The target is a nucleotidyltransferase domain protein from Clostridia.

Target sequence: MDSRNVIRNIAEKYNLQSVGIFGSRSRGDNREDSDYDIFVIGSLSLDEELKLESELENLLNDNVDVVKINENTDKLLLKNIVNDAEVIYSKNNAFENLYKFIERFFIENSDFIHRRETDLID

Starting binder sequence: MEILMRIRKRMKKQMRKLLRLRERAEARLAGGDDPPPPPPPPPPPPGSPDARVLLRIVSRRLRYAEREFKKFKKLAKIVLRMMRIRRRRQ

A model of the two together, with the target as the first chain:
Amino acid sequence: MDSRNVIRNIAEKYNLQSVGIFGSRSRGDNREDSDYDIFVIGSLSLDEELKLESELENLLNDNVDVVKINENTDKLLLKNIVNDAEVIYSKNNAFENLYKFIERFFIENSDFIHRRETDLID
Amino acid sequence: MEILMRIRKRMKKQMRKLLRLRERAEARLAGGDDPPPPPPPPPPPPGSPDARVLLRIVSRRLRYAEREFKKFKKLAKIVLRMMRIRRRRQ
């Protein structure tokens, strides 16, 4: 709970539309030296992203990796992030809209998904 | 994907180090303070950067690192797409 409040407060300082945790810490199977993997949605320059990471590392006393996501993010990465996501907040359905987008993307590219079993296993 | 994410993290850590150095140089110039200098020798010794020189060097290095990071992200996206195509064929 304290880590979520820290992340919330810092994300609100940057006016982010959504923030959350993904990866091993979201699933609860993290080791003690695992990174905090944090997704953000919103307007964030590279300089702001780097400052945000530094602030979170100082406050959480852990390694932090911030991943900015949007519809242009690599589609497999985006799918992995939203499937593991623990959303701390989402304004204006920012996370929900991105989740719907990636679900629709993989439905519309079904031959990509369809070939997974037959081609990749062999 | 894990290797590419590890490289991405390392590039950001390097940029954060440069950003902190830039912030220190900016603070020195804005405060009007170097740490109390020994008064004199007259001009700064050769090879010893003052805060303006340090700010210029670090800012240039940071701009370069930012450009390399943008190139890396573009390449990583291409590589990840090619891996998806290869998986469909394999």

All structures and effects on binding described here are computed predictions, not laboratory measurements.

Step 1. What happens when the starting binder, the first parent, receives F69Y and R88M?

Prediction: The pair is expected to help and is carried forward. In the binder's second helix, Y69 rests against target L46, as the phenylalanine did. Position 88 trades target F112 for F106, N109 and I113, a largely nonpolar patch that may suit methionine. Elsewhere, binder R8 loses its salt bridge to target E49. Neither mutation can be credited alone.

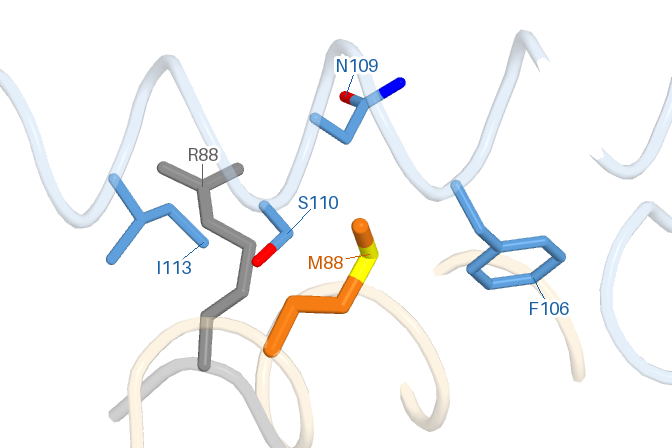
R88M near target F106, N109 and I113, with the old binder laid onto the new pose (old side chain gray, new one orange, target residues blue). The close-ups each come from a single predicted structure, whose polar contacts are dashed; only those that persist from model to model count as bonds in the text.

Step 2. How does the new parent respond to K9R and L80Q?

Prediction: This variant ranks worse and is set aside. In the first helix, binder K9 forms salt bridges with target D35 and D37, whereas arginine pairs with D35 and D65. Binder Q80 still lies against target D74, and contact with target L76 is lost by binder M1 but gained by R84. Giving up D37 may be part of the cost.

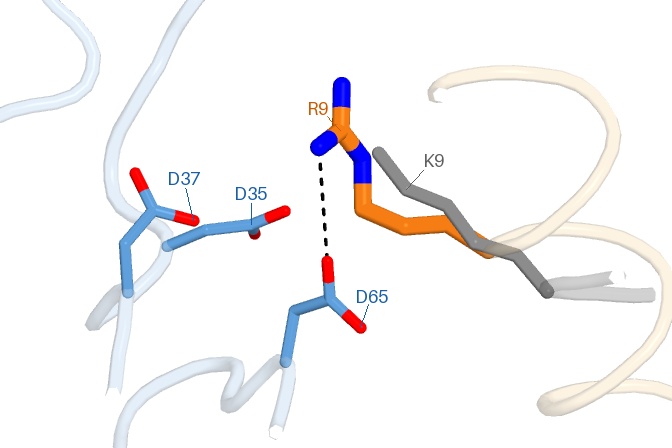
K9R beside target D35, D37 and D65.

Step 3. What about E66K, L80Q and R87Q, all in the second helix?

Prediction: They are predicted to be tolerated, without gain, so the parent stays. Binder K66 keeps contact with target L46 and replaces a like-charge encounter with target D47 by a salt bridge. Binder Q80 still meets target D74, while Q87 only grazes target L76, where the arginine rested. A gain and a loss may be cancelling.

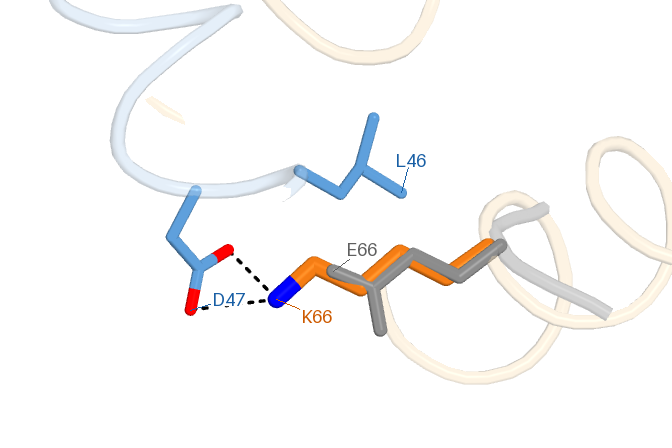
E66K beside target L46 and D47.

Step 4. What do E23D and R84S do?

Prediction: They are predicted to weaken binding greatly and are dropped. Binder position 23 only brushes target K51 with either acid. Binder R84, however, lies along target K75, F105 and F106, and serine exchanges these for L76. Losing a long side chain that can cover aromatic rings is the likelier cause.

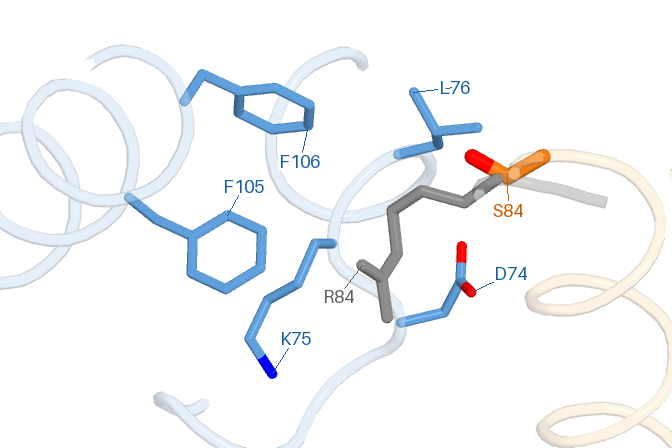
R84S among target K75, L76, F105 and F106.

Step 5. How does the binder fare with K9E, L19R and E66I?

Prediction: It ranks far worse, and the parent stands. The variant cannot be placed reliably on the target, so only the old contacts offer clues. K9E puts an acid where lysine paired with target D35 and D37, and L19R puts a positive charge where leucine met target L50 and K51. Either could cause repulsion, outweighing any relief from removing binder E66 near target D47.

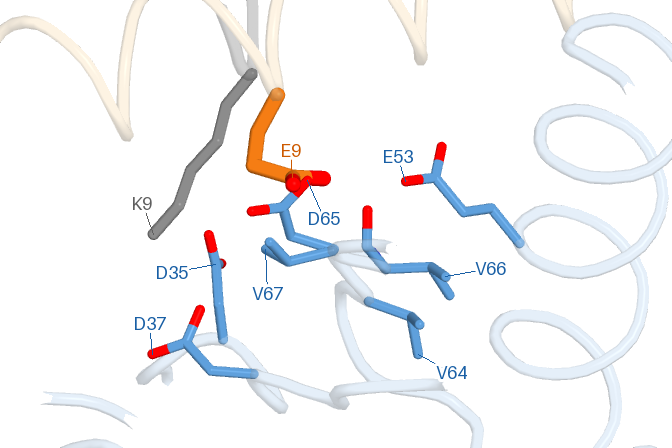
K9E laid onto the parent's pose, near target D35, D37 and D65.

Step 6. What if E66K comes with L80V and R81S?

Prediction: The combination is expected to hurt and is not kept. Binder K66 again pairs with target D47, but the shorter V80 hardly reaches target D74, and S81 loses the arginine's faint contact there. Binder K77 also loses its hydrogen bond to the backbone of target N72, while binder M1 and R84 leave target L76 and K75, respectively. This loosening plausibly outweighs the new salt bridge.

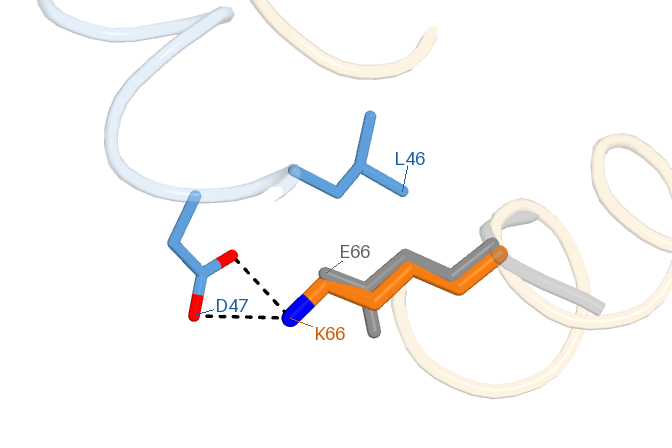
E66K with target residues L46 and D47.

Step 7. What follows from L19H, E23K and R87G?

Prediction: The result is a far poorer predicted binder, with no dependable bound arrangement, and is discarded. In the parent, L19 sits against target L50 and K51, E23 skims target K51, and R87 meets target L76. Histidine may fit the leucine's site poorly, lysine may repel K51, and glycine may destabilize the helix.

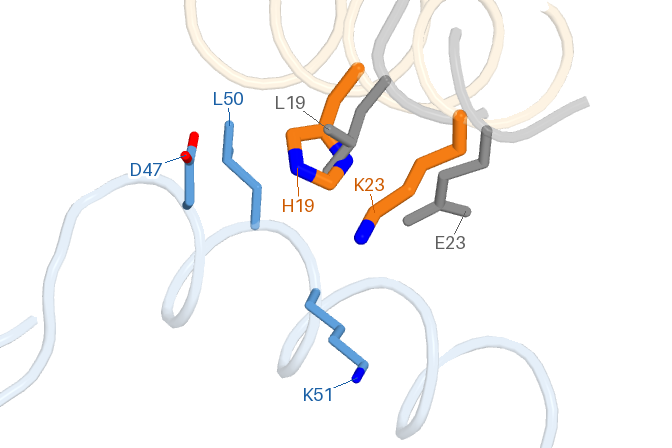
L19H and E23K near target D47, L50 and K51.

Step 8. How do R16K, L19A and E66P compare with the parent?

Prediction: Together they are predicted to be severely damaging and are dropped. The complex becomes too uncertain to interpret. Parent R16 stretches over target L50, E53 and S54 and pairs with E53 and E57, which lysine may not reproduce. Alanine removes most of binder L19's nonpolar surface, and proline could kink the second helix beside target L46.

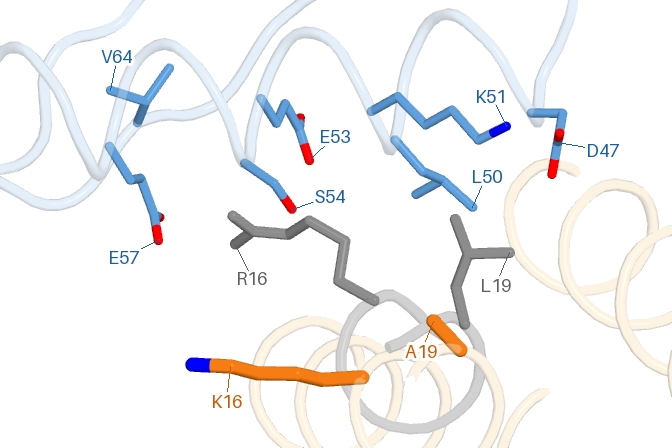
R16K and L19A laid onto the parent's pose, near target L50, K51, E53 and E57.

Step 9. What is the effect of R22Y and M88F?

Prediction: The pair ranks far worse, leaving the parent in place. No trustworthy pose emerges. Binder R22 has no lasting target contact in the parent, while M88 fits against target F106, N109 and I113. A rigid ring may not fit where flexible methionine does, but the contacts do not settle which mutation is responsible.

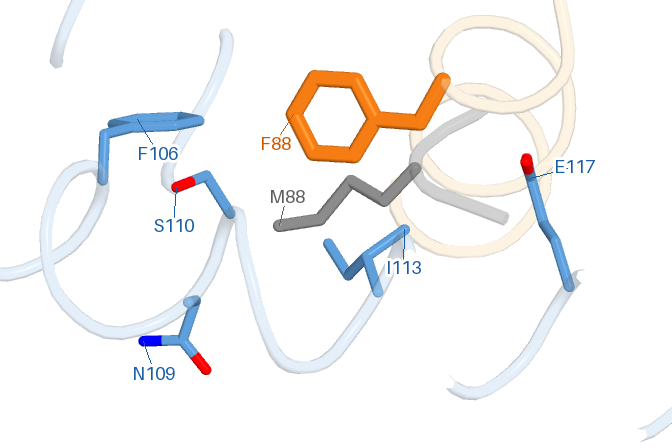
M88F near target F106, N109, I113 and E117.

Step 10. What comes of K12L, R16E and R87K?

Prediction: These mutations are expected to hurt badly and are rejected. The binder's placement becomes unreliable. Parent K12 pairs with target E49, E53 and D65 and hydrogen-bonds to the backbone of V66, none of which a leucine side chain can do. R16E sets an acid against target E53 and E57. Both seem likelier causes than the conservative R87K near target L76.

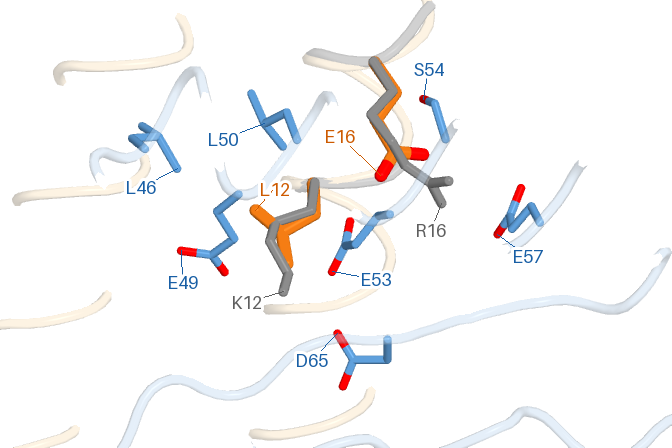
K12L and R16E laid onto the parent's pose, facing target E49, E53, E57 and D65.

Step 11. How does the parent take Q14E and R89A?

Prediction: The variant ranks about the same and is not adopted. Binder position 14 has no persistent target contact with either residue, and position 89 only grazes target I113 before and after. Both appear peripheral to the interface.

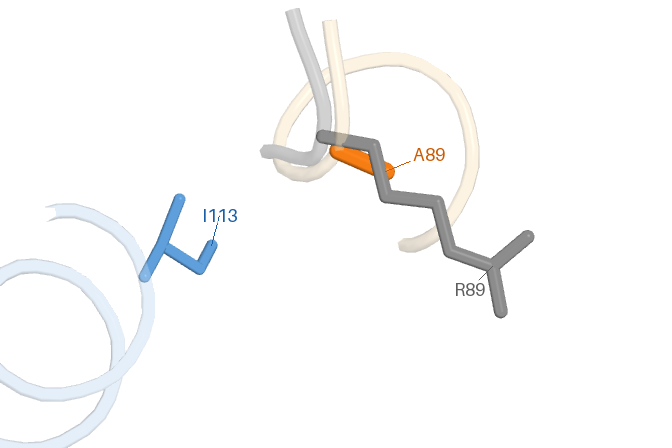
R89A beside target I113.

Step 12. What happens with R8D, M15E and R81Y?

Prediction: They are predicted to weaken binding sharply and are dropped. No convincing complex is modelled. In the parent, R8 pairs with target D65, which aspartate would probably repel. Binder M15 covers target L46 and L50, a nonpolar site ill suited to glutamate. Binder R81 only brushes target D74, so the tyrosine's role is unclear.

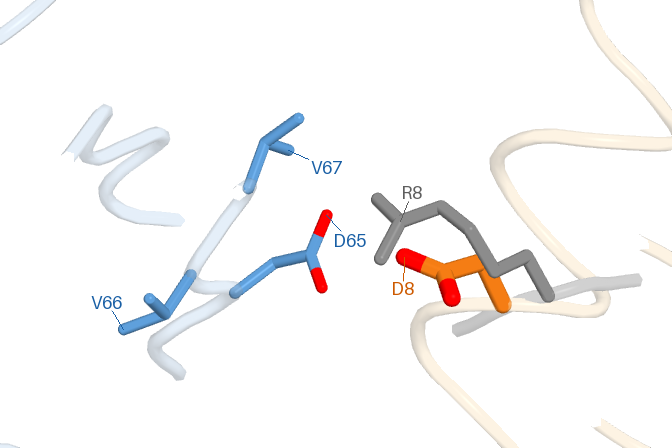
R8D laid onto the parent's pose, near target D65, V66 and V67.

Step 13. What do L62Y, E66K and V79A do in the second helix?

Prediction: They are predicted to be advantageous, and the variant becomes the parent. Binder L62 had no regular partner, but tyrosine hydrogen-bonds to target D47 and lies against L50. Binder K66 adds a salt bridge to the same aspartate while staying on target L46. Binder position 79 remains out of steady contact. Since earlier combinations containing E66K brought no gain, Y62 may be important, although no variant isolates it.

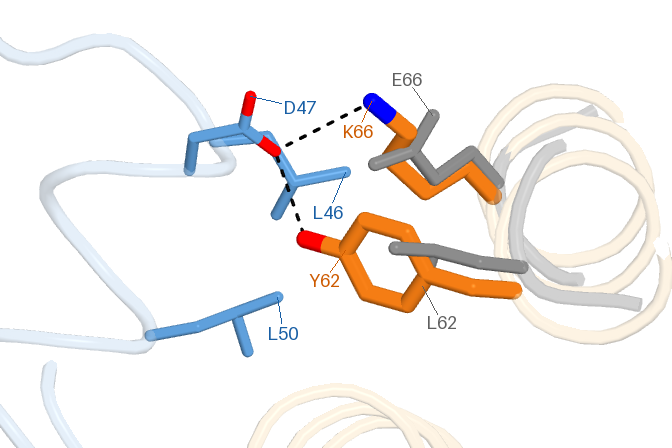
L62Y and E66K beside target L46, D47 and L50.

Step 14. How do K9R and L80Q fare on this parent?

Prediction: The variant is again a poorer predicted binder and is set aside. Binder R9 swaps the salt bridge with target D37 for one with D65, and binder Q80 stays against target D74. This time binder M5 loses contact with target L77, suggesting a small shift at the start of the first helix.

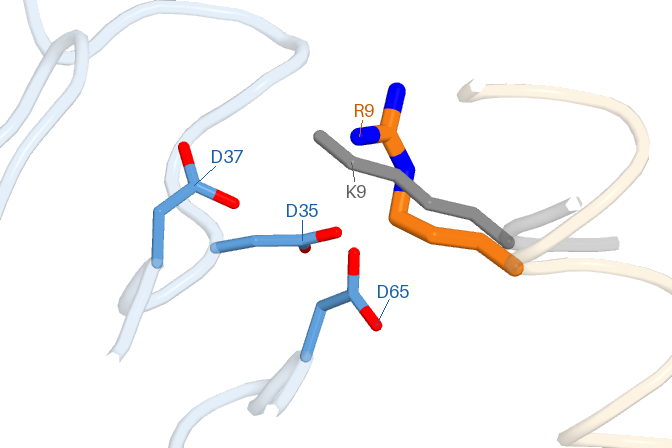
K9R with target residues D35, D37 and D65.

Step 15. What about L75R and R87Q?

Prediction: The pair is expected to make little difference, and the parent stays. Binder position 75 does not engage the target with either residue, and position 87 only skims target L76 before and after. Binder R89 comes close to the similarly charged target R116, with no evident net cost.

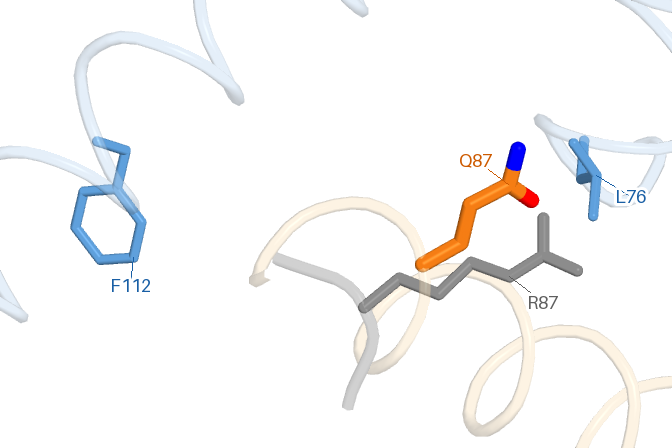
R87Q near target L76 and F112.

Step 16. What results from P40S and R84S?

Prediction: They are predicted to be damaging and are not kept. Binder position 40, in a loop, has no stable target contact either way. R84S gives up target K75, F105 and F106. Binder M1 also leaves target L76, and binder R8 loses its hydrogen bond to the backbone of target V66. Together with step 4, this points to R84S as the probable cause.

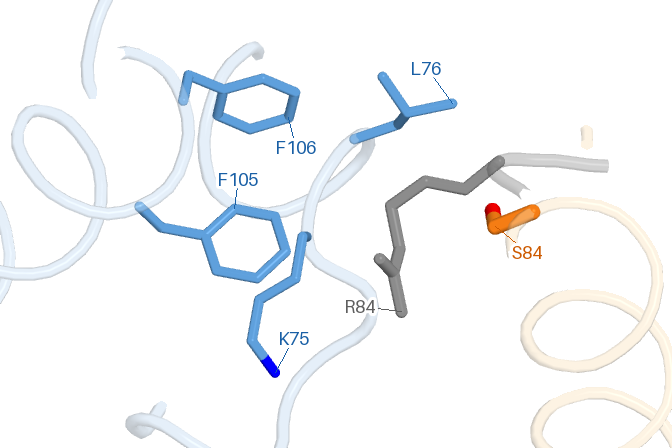
R84S beside target K75, L76, F105 and F106.

Step 17. How does the binder respond to K12L and L19Y?

Prediction: It ranks far worse, with no credible pose, and the parent is retained. As in step 10, leucine removes the charge that binder K12 offers to target E49, E53 and D65. Tyrosine may also crowd target K51, where binder L19 rests. Either mutation could account for the decline.

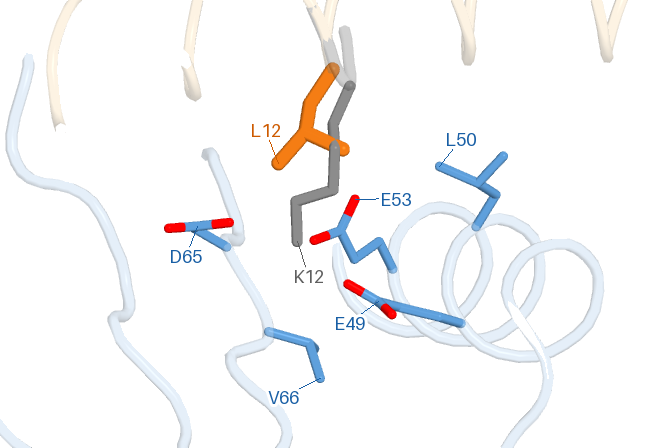
K12L laid onto the parent's pose, near target E49, E53, D65 and V66.

Step 18. What if K9R is paired with A25S?

Prediction: This pair is predicted to be tolerated, but brings no gain and is not adopted. Binder R9 keeps the salt bridge to target D35 and contact with D65 but loses D37, while binder position 25 stays off the interface. Losing D37 therefore seems insufficient to explain steps 2 and 14, where K9R and L80Q may have carried a combined cost.

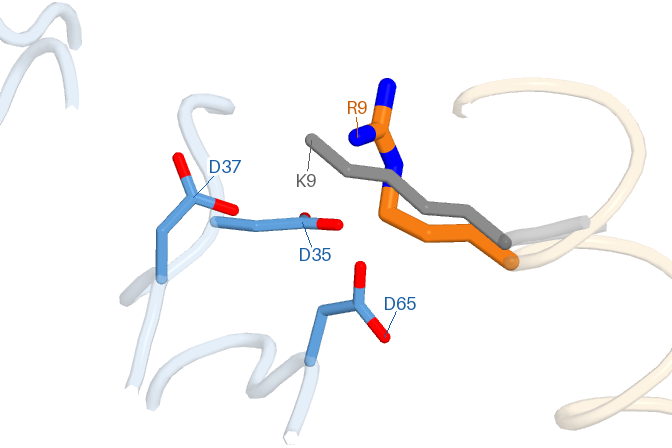
K9R near target D35, D37 and D65.

The best design overall comes from step 13. It carries L62Y, E66K, F69Y, V79A and R88M, ranks far better than the start, and has a confidently predicted interface.

Final binder sequence: MEILMRIRKRMKKQMRKLLRLRERAEARLAGGDDPPPPPPPPPPPPGSPDARVLLRIVSRRYRYAKREYKKFKKLAKIALRMMRIRRMRQ

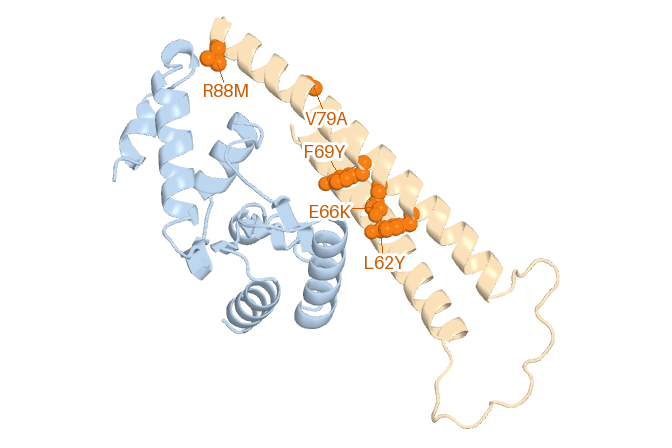
The whole final complex, with the target pale blue, the binder pale orange and side chains that differ from the start as orange spheres.

What does this target want from a binder?

The predictions favor a positively charged first helix, with binder R8, K9, K12 and R16 facing target D35, D37, E49, E53, D65 and E57. Nonpolar side chains flank these charges: binder M1 and M5 at the target's L76 and L77 patch, and binder M15 and L19 at target L50 and K51.

On the second helix, they favor Y62 and K66 around target D47, an aromatic ring at position 69 against target L46, and the long R84 across target K75, F105 and F106. Binder K77 supplies a hydrogen bond to the backbone of target N72, binder L80 covers target D74, and flexible M88 meets target N109. Binder positions 14, 25, 75 and 89 appear permissive, and 87 accepts glutamine.

The predictions disfavor removing or reversing the first helix's interface charges, replacing L19, shortening R84, and placing proline or glycine in the second helix. Every step combines mutations, so these preferences for individual positions remain inferences.